# Design review: an antibody Fv against the molybdopterin synthase sulfur carrier subunit

The binder covers a largely hydrophobic strand face of the bacterial molybdopterin synthase sulfur carrier subunit, along with the neighbouring loops and the C-terminal tail. All structures and binding outcomes here are computed predictions, not measurements.

Target sequence: MKIKVKGYFTLRKAMDNKAVLEIEMKNASLGDVLKDLSNRFGEGFSDLIFDPKTKEVKNHILILVNGRHYIFLPKRLATELKEGDEVALFPQIAGG

Starting Fv: VH: EVQLVQSGAEVKKPGASVKVSCKASGYTFTHYAIHWVRQAPGQGLEWIGGINPENGATIYRRKFQGRVTMTADTSTSTVYMELSSLRSEDTAVYYCARENGLLLDYWGQGTLVTVSS VL: DVQVTQSPSSLSASVGDRVTITCRSSQSVEMPANFNPLSWYLHKPGKAPQLLIYEASNRASGVPDRFSGSGSGTDFTLTISSLQPEDFATYYCMQVYDELPTFGQGTKVEIK

Backbone model:
């Protein structure tokens, strides 16, 4: 399945300034997509998203699946994605 | 219950500095940025800047760059905003507010700073 | 350089009236599909500002359903369906463009 990913602000820069990235994945959760992005873009990207000690998503990162905040989805990071889903990533306004 | 409690009113002379505190409670302090917004008499809300208390990173509106400093003390869950070289037009009520998902969901009660001769 | 303009700057209305306030930006704030990082705040003298609407159309927790938001792109609207005495205040929109929060100049709602 093809997933669209959009990074904003400093995350766009960490994703090589691509406005939209299409990734091909088989059965993938939101968490799997975030891992794939980390492998593609390295520590410059993953340090913006994940706490380096706990490896959890930083609370101040806004992650949208088709415009909805992942924290309001029943499975949060375990949410299974579908063909054509859009994942949008925002850092918080005040740095990090 | 999320609360942001600010320090008390200040009266300053032009050229002085003021340091306003904002103590957070009811949530994990390092998980949310704190912003400062002011309202001068008869004026609207004006964003000043923000701080990420996890790593101390700051962003300031250009108008305030060089005069404002924001710091965070994680041991007391307190953010500080210091504004230097005060002018009469800096007279305002100063608010701290918590950022959550590109919005400001909880606000402090405000701190009146008066700059007068 | 994003400019955020509210209209009107002030209005007078009676209890029970429908009130509409607009927020217009010089550039679009719409980003991902169905996401607009525009919020509305209520501010009364001597009180802290209060979040009313986030993401253009979502009511914050505890906000009465008489408050609604709509719009996309450069034009956004806050509607109060039946004005109550406690609703007289100044209302502000806030947009996030290029990592910078920008408030509109405010709309003062006065009760006749």

Numbering runs sequentially along each chain and follows no antibody scheme. Each round makes replacements in the parent, the best design so far.

## Round 1: heavy-chain A33T

Heavy-chain A33T worsens predicted affinity for the target. In the parent, this CDR-H1 alanine rests against target Q92 and hydrogen-bonds to it through its own backbone. The variant has no reliable bound structure, so crowding by the branched threonine is only an inference. Alanine stays.

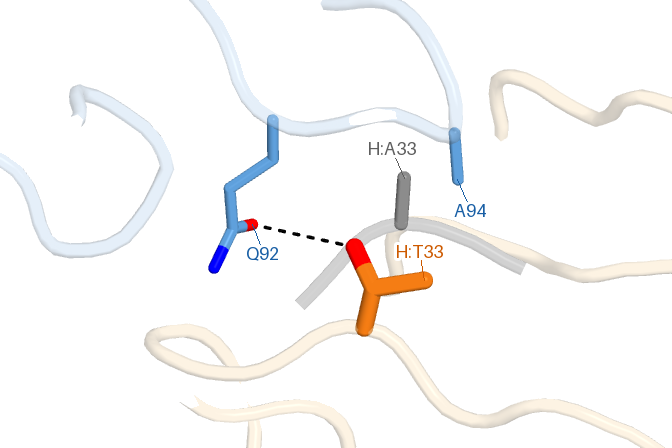
Heavy-chain A33T beside target Q92 and A94, with the old side chain gray, the new one orange and target residues blue. Only one of the repeated predictions is pictured each time, with dashes for its possible hydrogen bonds; the text follows the consensus of the predictions, so the two can differ.

## Round 2: heavy-chain G50E

With heavy-chain G50E, the binder is predicted to hold the target far less tightly. The CDR-H2 glycine only grazes target A94, and the variant cannot be placed with confidence. Glutamate may bring bulk and charge into a space that suits neither. The parent stands.

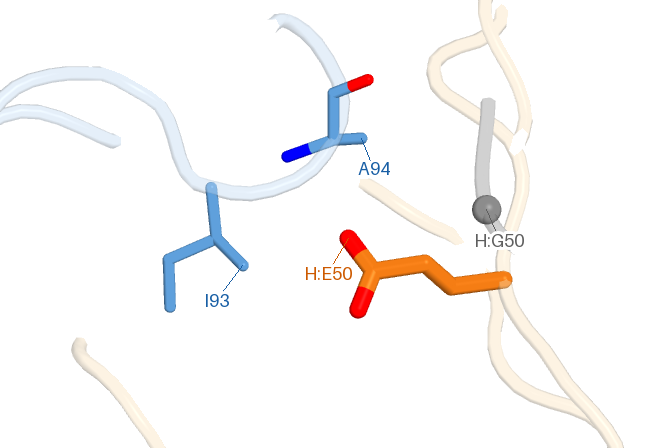
Heavy-chain G50E near target I93 and A94.

## Round 3: heavy-chain G101H

Checked in silico, heavy-chain G101H looks like a large upgrade. The CDR-H3 glycine hardly reaches target L62, whereas histidine lies against target H60, L62 and H69 and hydrogen-bonds to the backbone of N59. Its polar ring probably fills vacant space at the edge of the hydrophobic face, outweighing the lost contact between heavy-chain L102 and target L62. This variant becomes the parent.

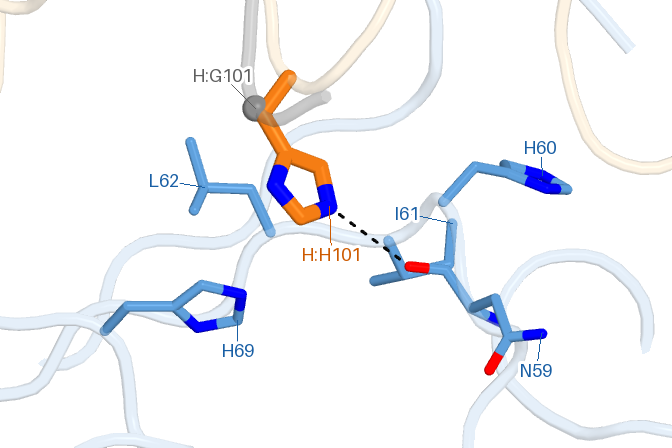
Heavy-chain G101H among target N59, H60, I61, L62 and H69.

## Round 4: heavy-chain L102T/light-chain D98T

Heavy-chain L102T/light-chain D98T renders the binder far less potent in predicted binding. The CDR-H3 leucine sits against target F90 and I93, while threonine merely brushes I93. In CDR-L3, the aspartate's faint touch on target F9 gives way to no steady contact. Lost hydrophobic packing is the likelier cause, though neither replacement is tested alone. Both are dropped.

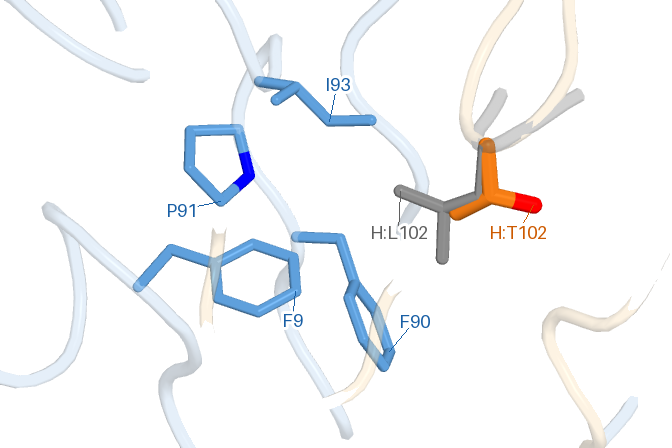
Heavy-chain L102T with target F9, F90, P91 and I93.

## Round 5: heavy-chain E54Q/E99W

The modelled interaction of the heavy-chain E54Q/E99W variant loses much strength against the parent. Heavy-chain E54, in CDR-H2, only skims target K58 and H60. Heavy-chain E99, in CDR-H3, lies along target Q92 and I93 and hydrogen-bonds to the backbone of I93 and A94. Tryptophan cannot accept such bonds, but with paired replacements and no trustworthy structure, the cause is uncertain. Neither is kept.

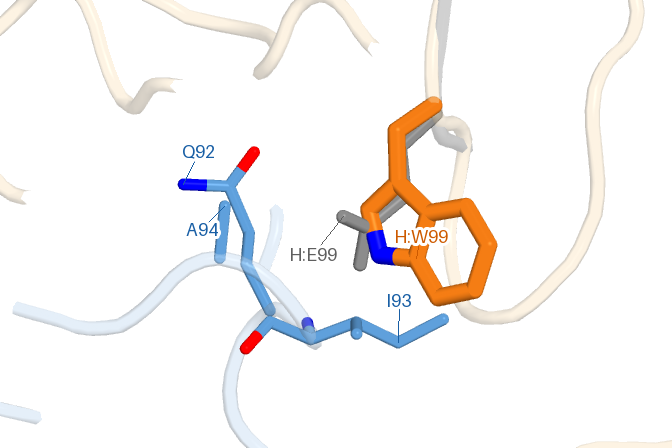
Heavy-chain E99W, laid onto the parent's pose, with target Q92, I93 and A94.

## Round 6: light-chain P32L

What light-chain P32L does to predicted binding is weaken it. The CDR-L1 proline contacts target Y8, A88 and F90; leucine keeps A88 and F90 but trades Y8 for G67 and E86. Light-chain E30 loses its salt bridges to target K6 and R12 and its hydrogen bond to Y8, while light-chain M31 gains packing and a backbone hydrogen bond with target Y8. A bulky nonpolar group may sit poorly beside the target's acidic E86. The parent is unchanged.

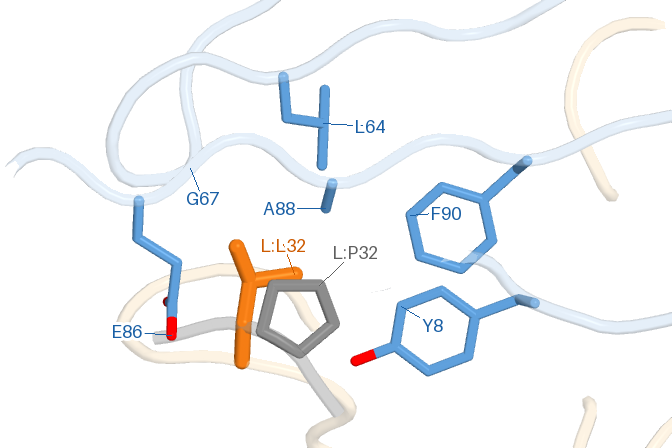
Light-chain P32L with target Y8, G67, E86, A88 and F90.

## Round 7: heavy-chain H31S

Heavy-chain H31S leaves predicted affinity about the same. The CDR-H1 histidine hydrogen-bonds to target N59, while serine only grazes target N59, H60 and Q92. Heavy-chain A57 gains contact with target G95, and light-chain E99 loses its bond to the backbone of target T10. These changes may be minor or may cancel. The parent keeps histidine.

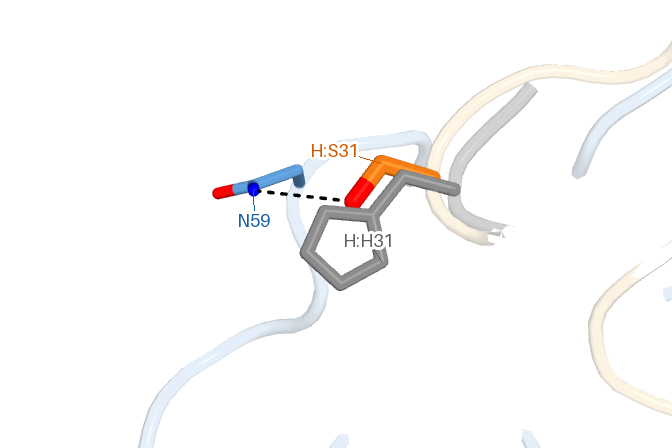
Heavy-chain H31S beside target N59.

## Round 8: light-chain P32A

With light-chain P32A, the binder is expected to bind more tightly. Proline's packing gives way to light touches on target Y8, E86, A88 and F90. Light-chain M31 now settles against target Y8 and F9 and bonds to Y8 through its backbone, while light-chain E30 again lets go of target K6, Y8 and R12.

Leucine causes much the same rearrangement with the opposite outcome, so that exchange alone cannot explain the gain. Alanine may permit it without unwelcome bulk, and the contact with target F9 may help. This variant is the new parent.

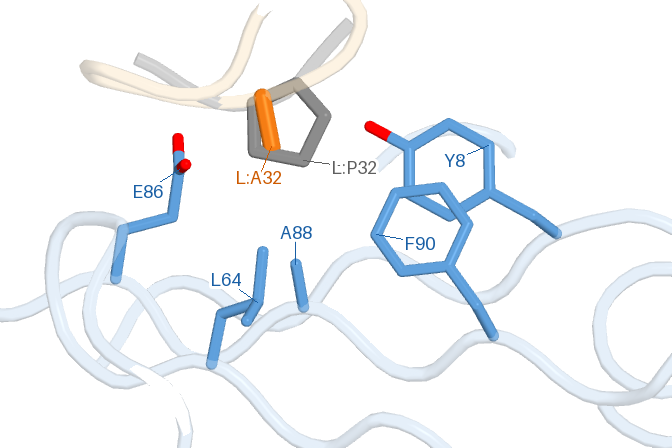
Light-chain P32A with target Y8, L64, E86, A88 and F90.

## Round 9: heavy-chain E99W

In silico, heavy-chain E99W looks like a severe downgrade. Tryptophan still meets target I93 but lacks glutamate's bond to that residue's backbone and its packing on target Q92. Heavy-chain N52 loses its bond to target G95, and light-chain V96 leaves target F9 and I93. A new backbone bond from heavy-chain Y32 to target Q92 apparently cannot compensate. The large ring probably disturbs the seating of the tail, and glutamate stays.

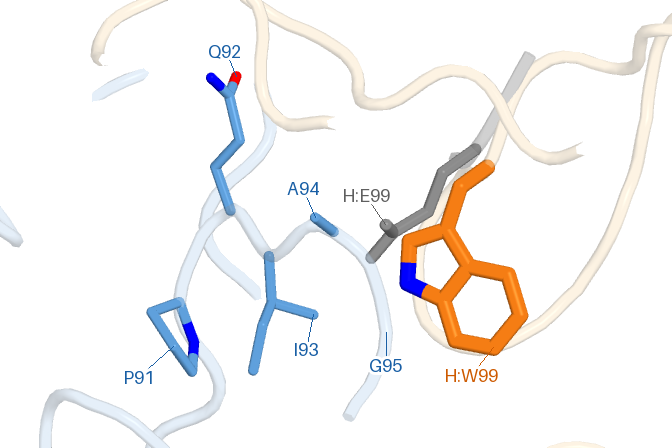
Heavy-chain E99W along target P91 through G95.

## Round 10: heavy-chain A33K

Heavy-chain A33K makes the Fv a far less potent binder in the prediction. The pose shifts, and lysine lies against target H60 in place of alanine's contacts with target Q92. Heavy-chain H35 and N52 lose target I93 and G95, respectively, although contacts form elsewhere, including heavy-chain N100 with target F72. The long side chain seems not to fit beside the tail, and it is not carried forward.

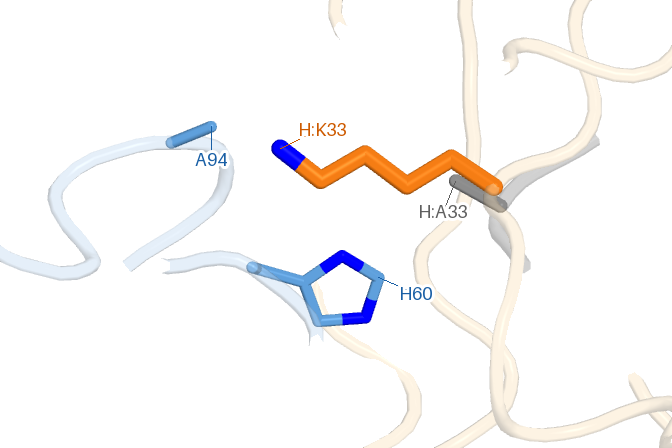
Heavy-chain A33K, with the old binder laid onto the new pose, near target H60 and A94.

## Round 11: heavy-chain E99G

The computed interaction of the heavy-chain E99G variant falls far short of the parent's. Glycine scarcely reaches target Q92, giving up glutamate's packing and its bond to the backbone of target I93. Light-chain V96 also loses target F9. Since removing the side chain hurts as enlarging it does, glutamate's own contacts probably matter. The parent stands.

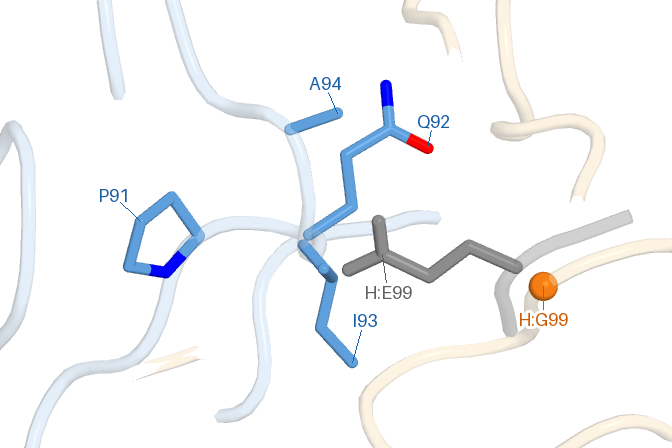
Heavy-chain E99G with target P91, Q92, I93 and A94.

## Round 12: heavy-chain H31Q/light-chain A33K

Heavy-chain H31Q/light-chain A33K improves predicted affinity. In this parent, heavy-chain H31 bonds through its backbone to target H60; glutamine keeps that and adds a hydrogen bond to target N59. In CDR-L1, lysine preserves alanine's backbone bonds to target G67 and E86 and adds packing against N66 and E86. Long polar side chains plausibly suit these polar margins, but neither replacement can be credited separately. Both enter the parent.

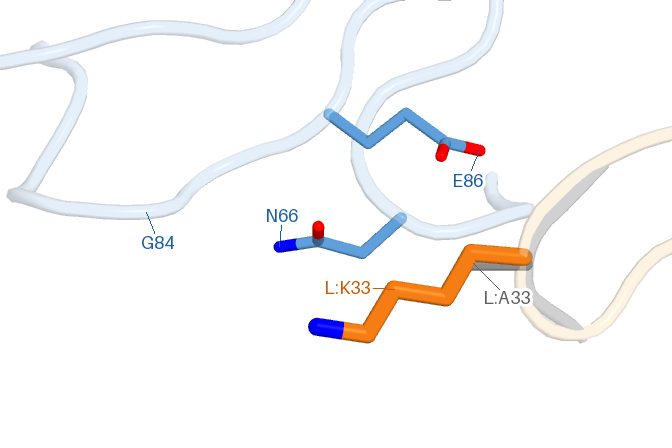
Light-chain A33K with target N66, G84 and E86.

## Round 13: heavy-chain E54M/E99D

With heavy-chain E54M/E99D, predicted binding is far weaker. Heavy-chain E54 forms a salt bridge with target K58 in this parent, whereas methionine only brushes target H60. The aspartate barely reaches target I93, losing glutamate's packing and its bonds to the backbone of target I93 and A94. Heavy-chain N52 also loses its bond to target G95, and contacts around target N59 and H60 rearrange. Aspartate may be too short despite its matching charge, though the lost salt bridge could contribute. Both glutamates stay.

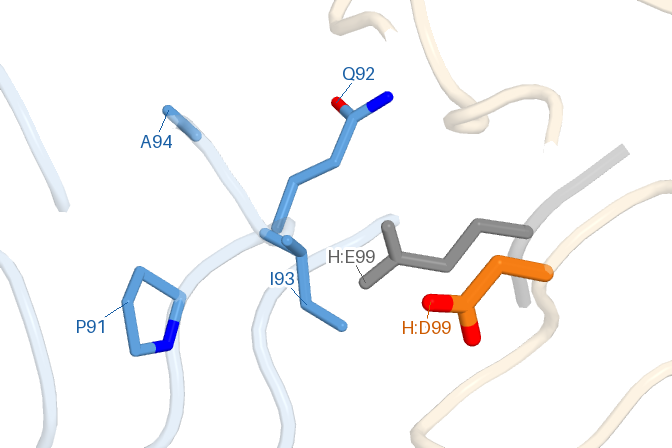
Heavy-chain E99D with target P91, Q92, I93 and A94.

## Round 14: heavy-chain A33V/light-chain M31G

Checked computationally, heavy-chain A33V/light-chain M31G looks like a major downgrade. In the parent, the alanine holds target Q92 and the methionine covers target Y8, F9 and F90. No dependable pose emerges for the variant. Valine may crowd the tail and glycine may leave the aromatic patch bare, but their effects cannot be separated. Neither is kept.

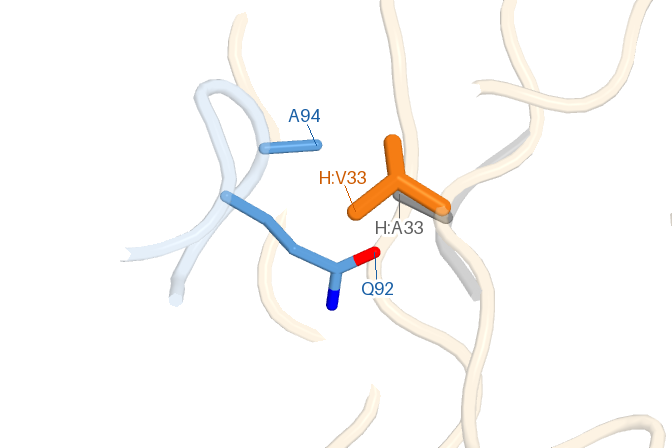
Heavy-chain A33V, laid onto the parent's pose, with target Q92 and A94.

## Round 15: light-chain F35M

Light-chain F35M renders the binder less potent in modelled binding. The CDR-L1 phenylalanine spans target L62, L64 and F90, while methionine retains L64 and F90 but misses L62. A broad, rigid ring probably covers this patch better than a flexible chain. Phenylalanine stays.

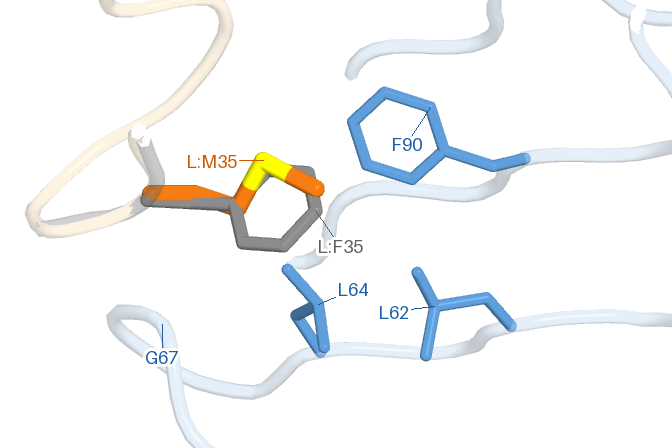
Light-chain F35M with target L62, L64, G67 and F90.

## The best design and what the target wants

The best design is the round 12 variant, carrying heavy-chain H31Q/G101H and light-chain P32A/A33K. Its interface is confidently modelled, and its predicted binding is far better than that of the start.

Final Fv: VH: EVQLVQSGAEVKKPGASVKVSCKASGYTFTQYAIHWVRQAPGQGLEWIGGINPENGATIYRRKFQGRVTMTADTSTSTVYMELSSLRSEDTAVYYCARENHLLLDYWGQGTLVTVSS VL: DVQVTQSPSSLSASVGDRVTITCRSSQSVEMAKNFNPLSWYLHKPGKAPQLLIYEASNRASGVPDRFSGSGSGTDFTLTISSLQPEDFATYYCMQVYDELPTFGQGTKVEIK

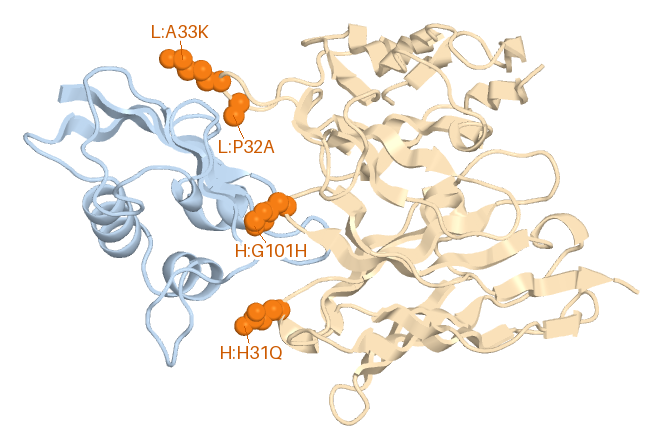
The whole final complex, with the target pale blue, the binder pale orange and side chains that differ from the start as orange spheres.

At the target's tail, the predictions favor glutamate at heavy-chain 99, which reaches the backbone of target I93 and A94, and small residues nearby: alanine at heavy-chain 33 and glycine at heavy-chain 50. Beside target N59, H60, L62 and H69, they strongly favor histidine over glycine at heavy-chain 101.

Around target F90, they favor hydrophobic cover, with an aromatic ring at light-chain 35 and a small alanine at light-chain 32. Heavy-chain L102 and light-chain M31 appear to complete that cover, while heavy-chain Q31 and light-chain K33 appear to suit the polar rim, although support for these comes from paired replacements.

The predictions argue against adding bulk beside the tail, replacing heavy-chain E99, putting leucine at light-chain 32, or thinning the hydrophobic cover over the strand face.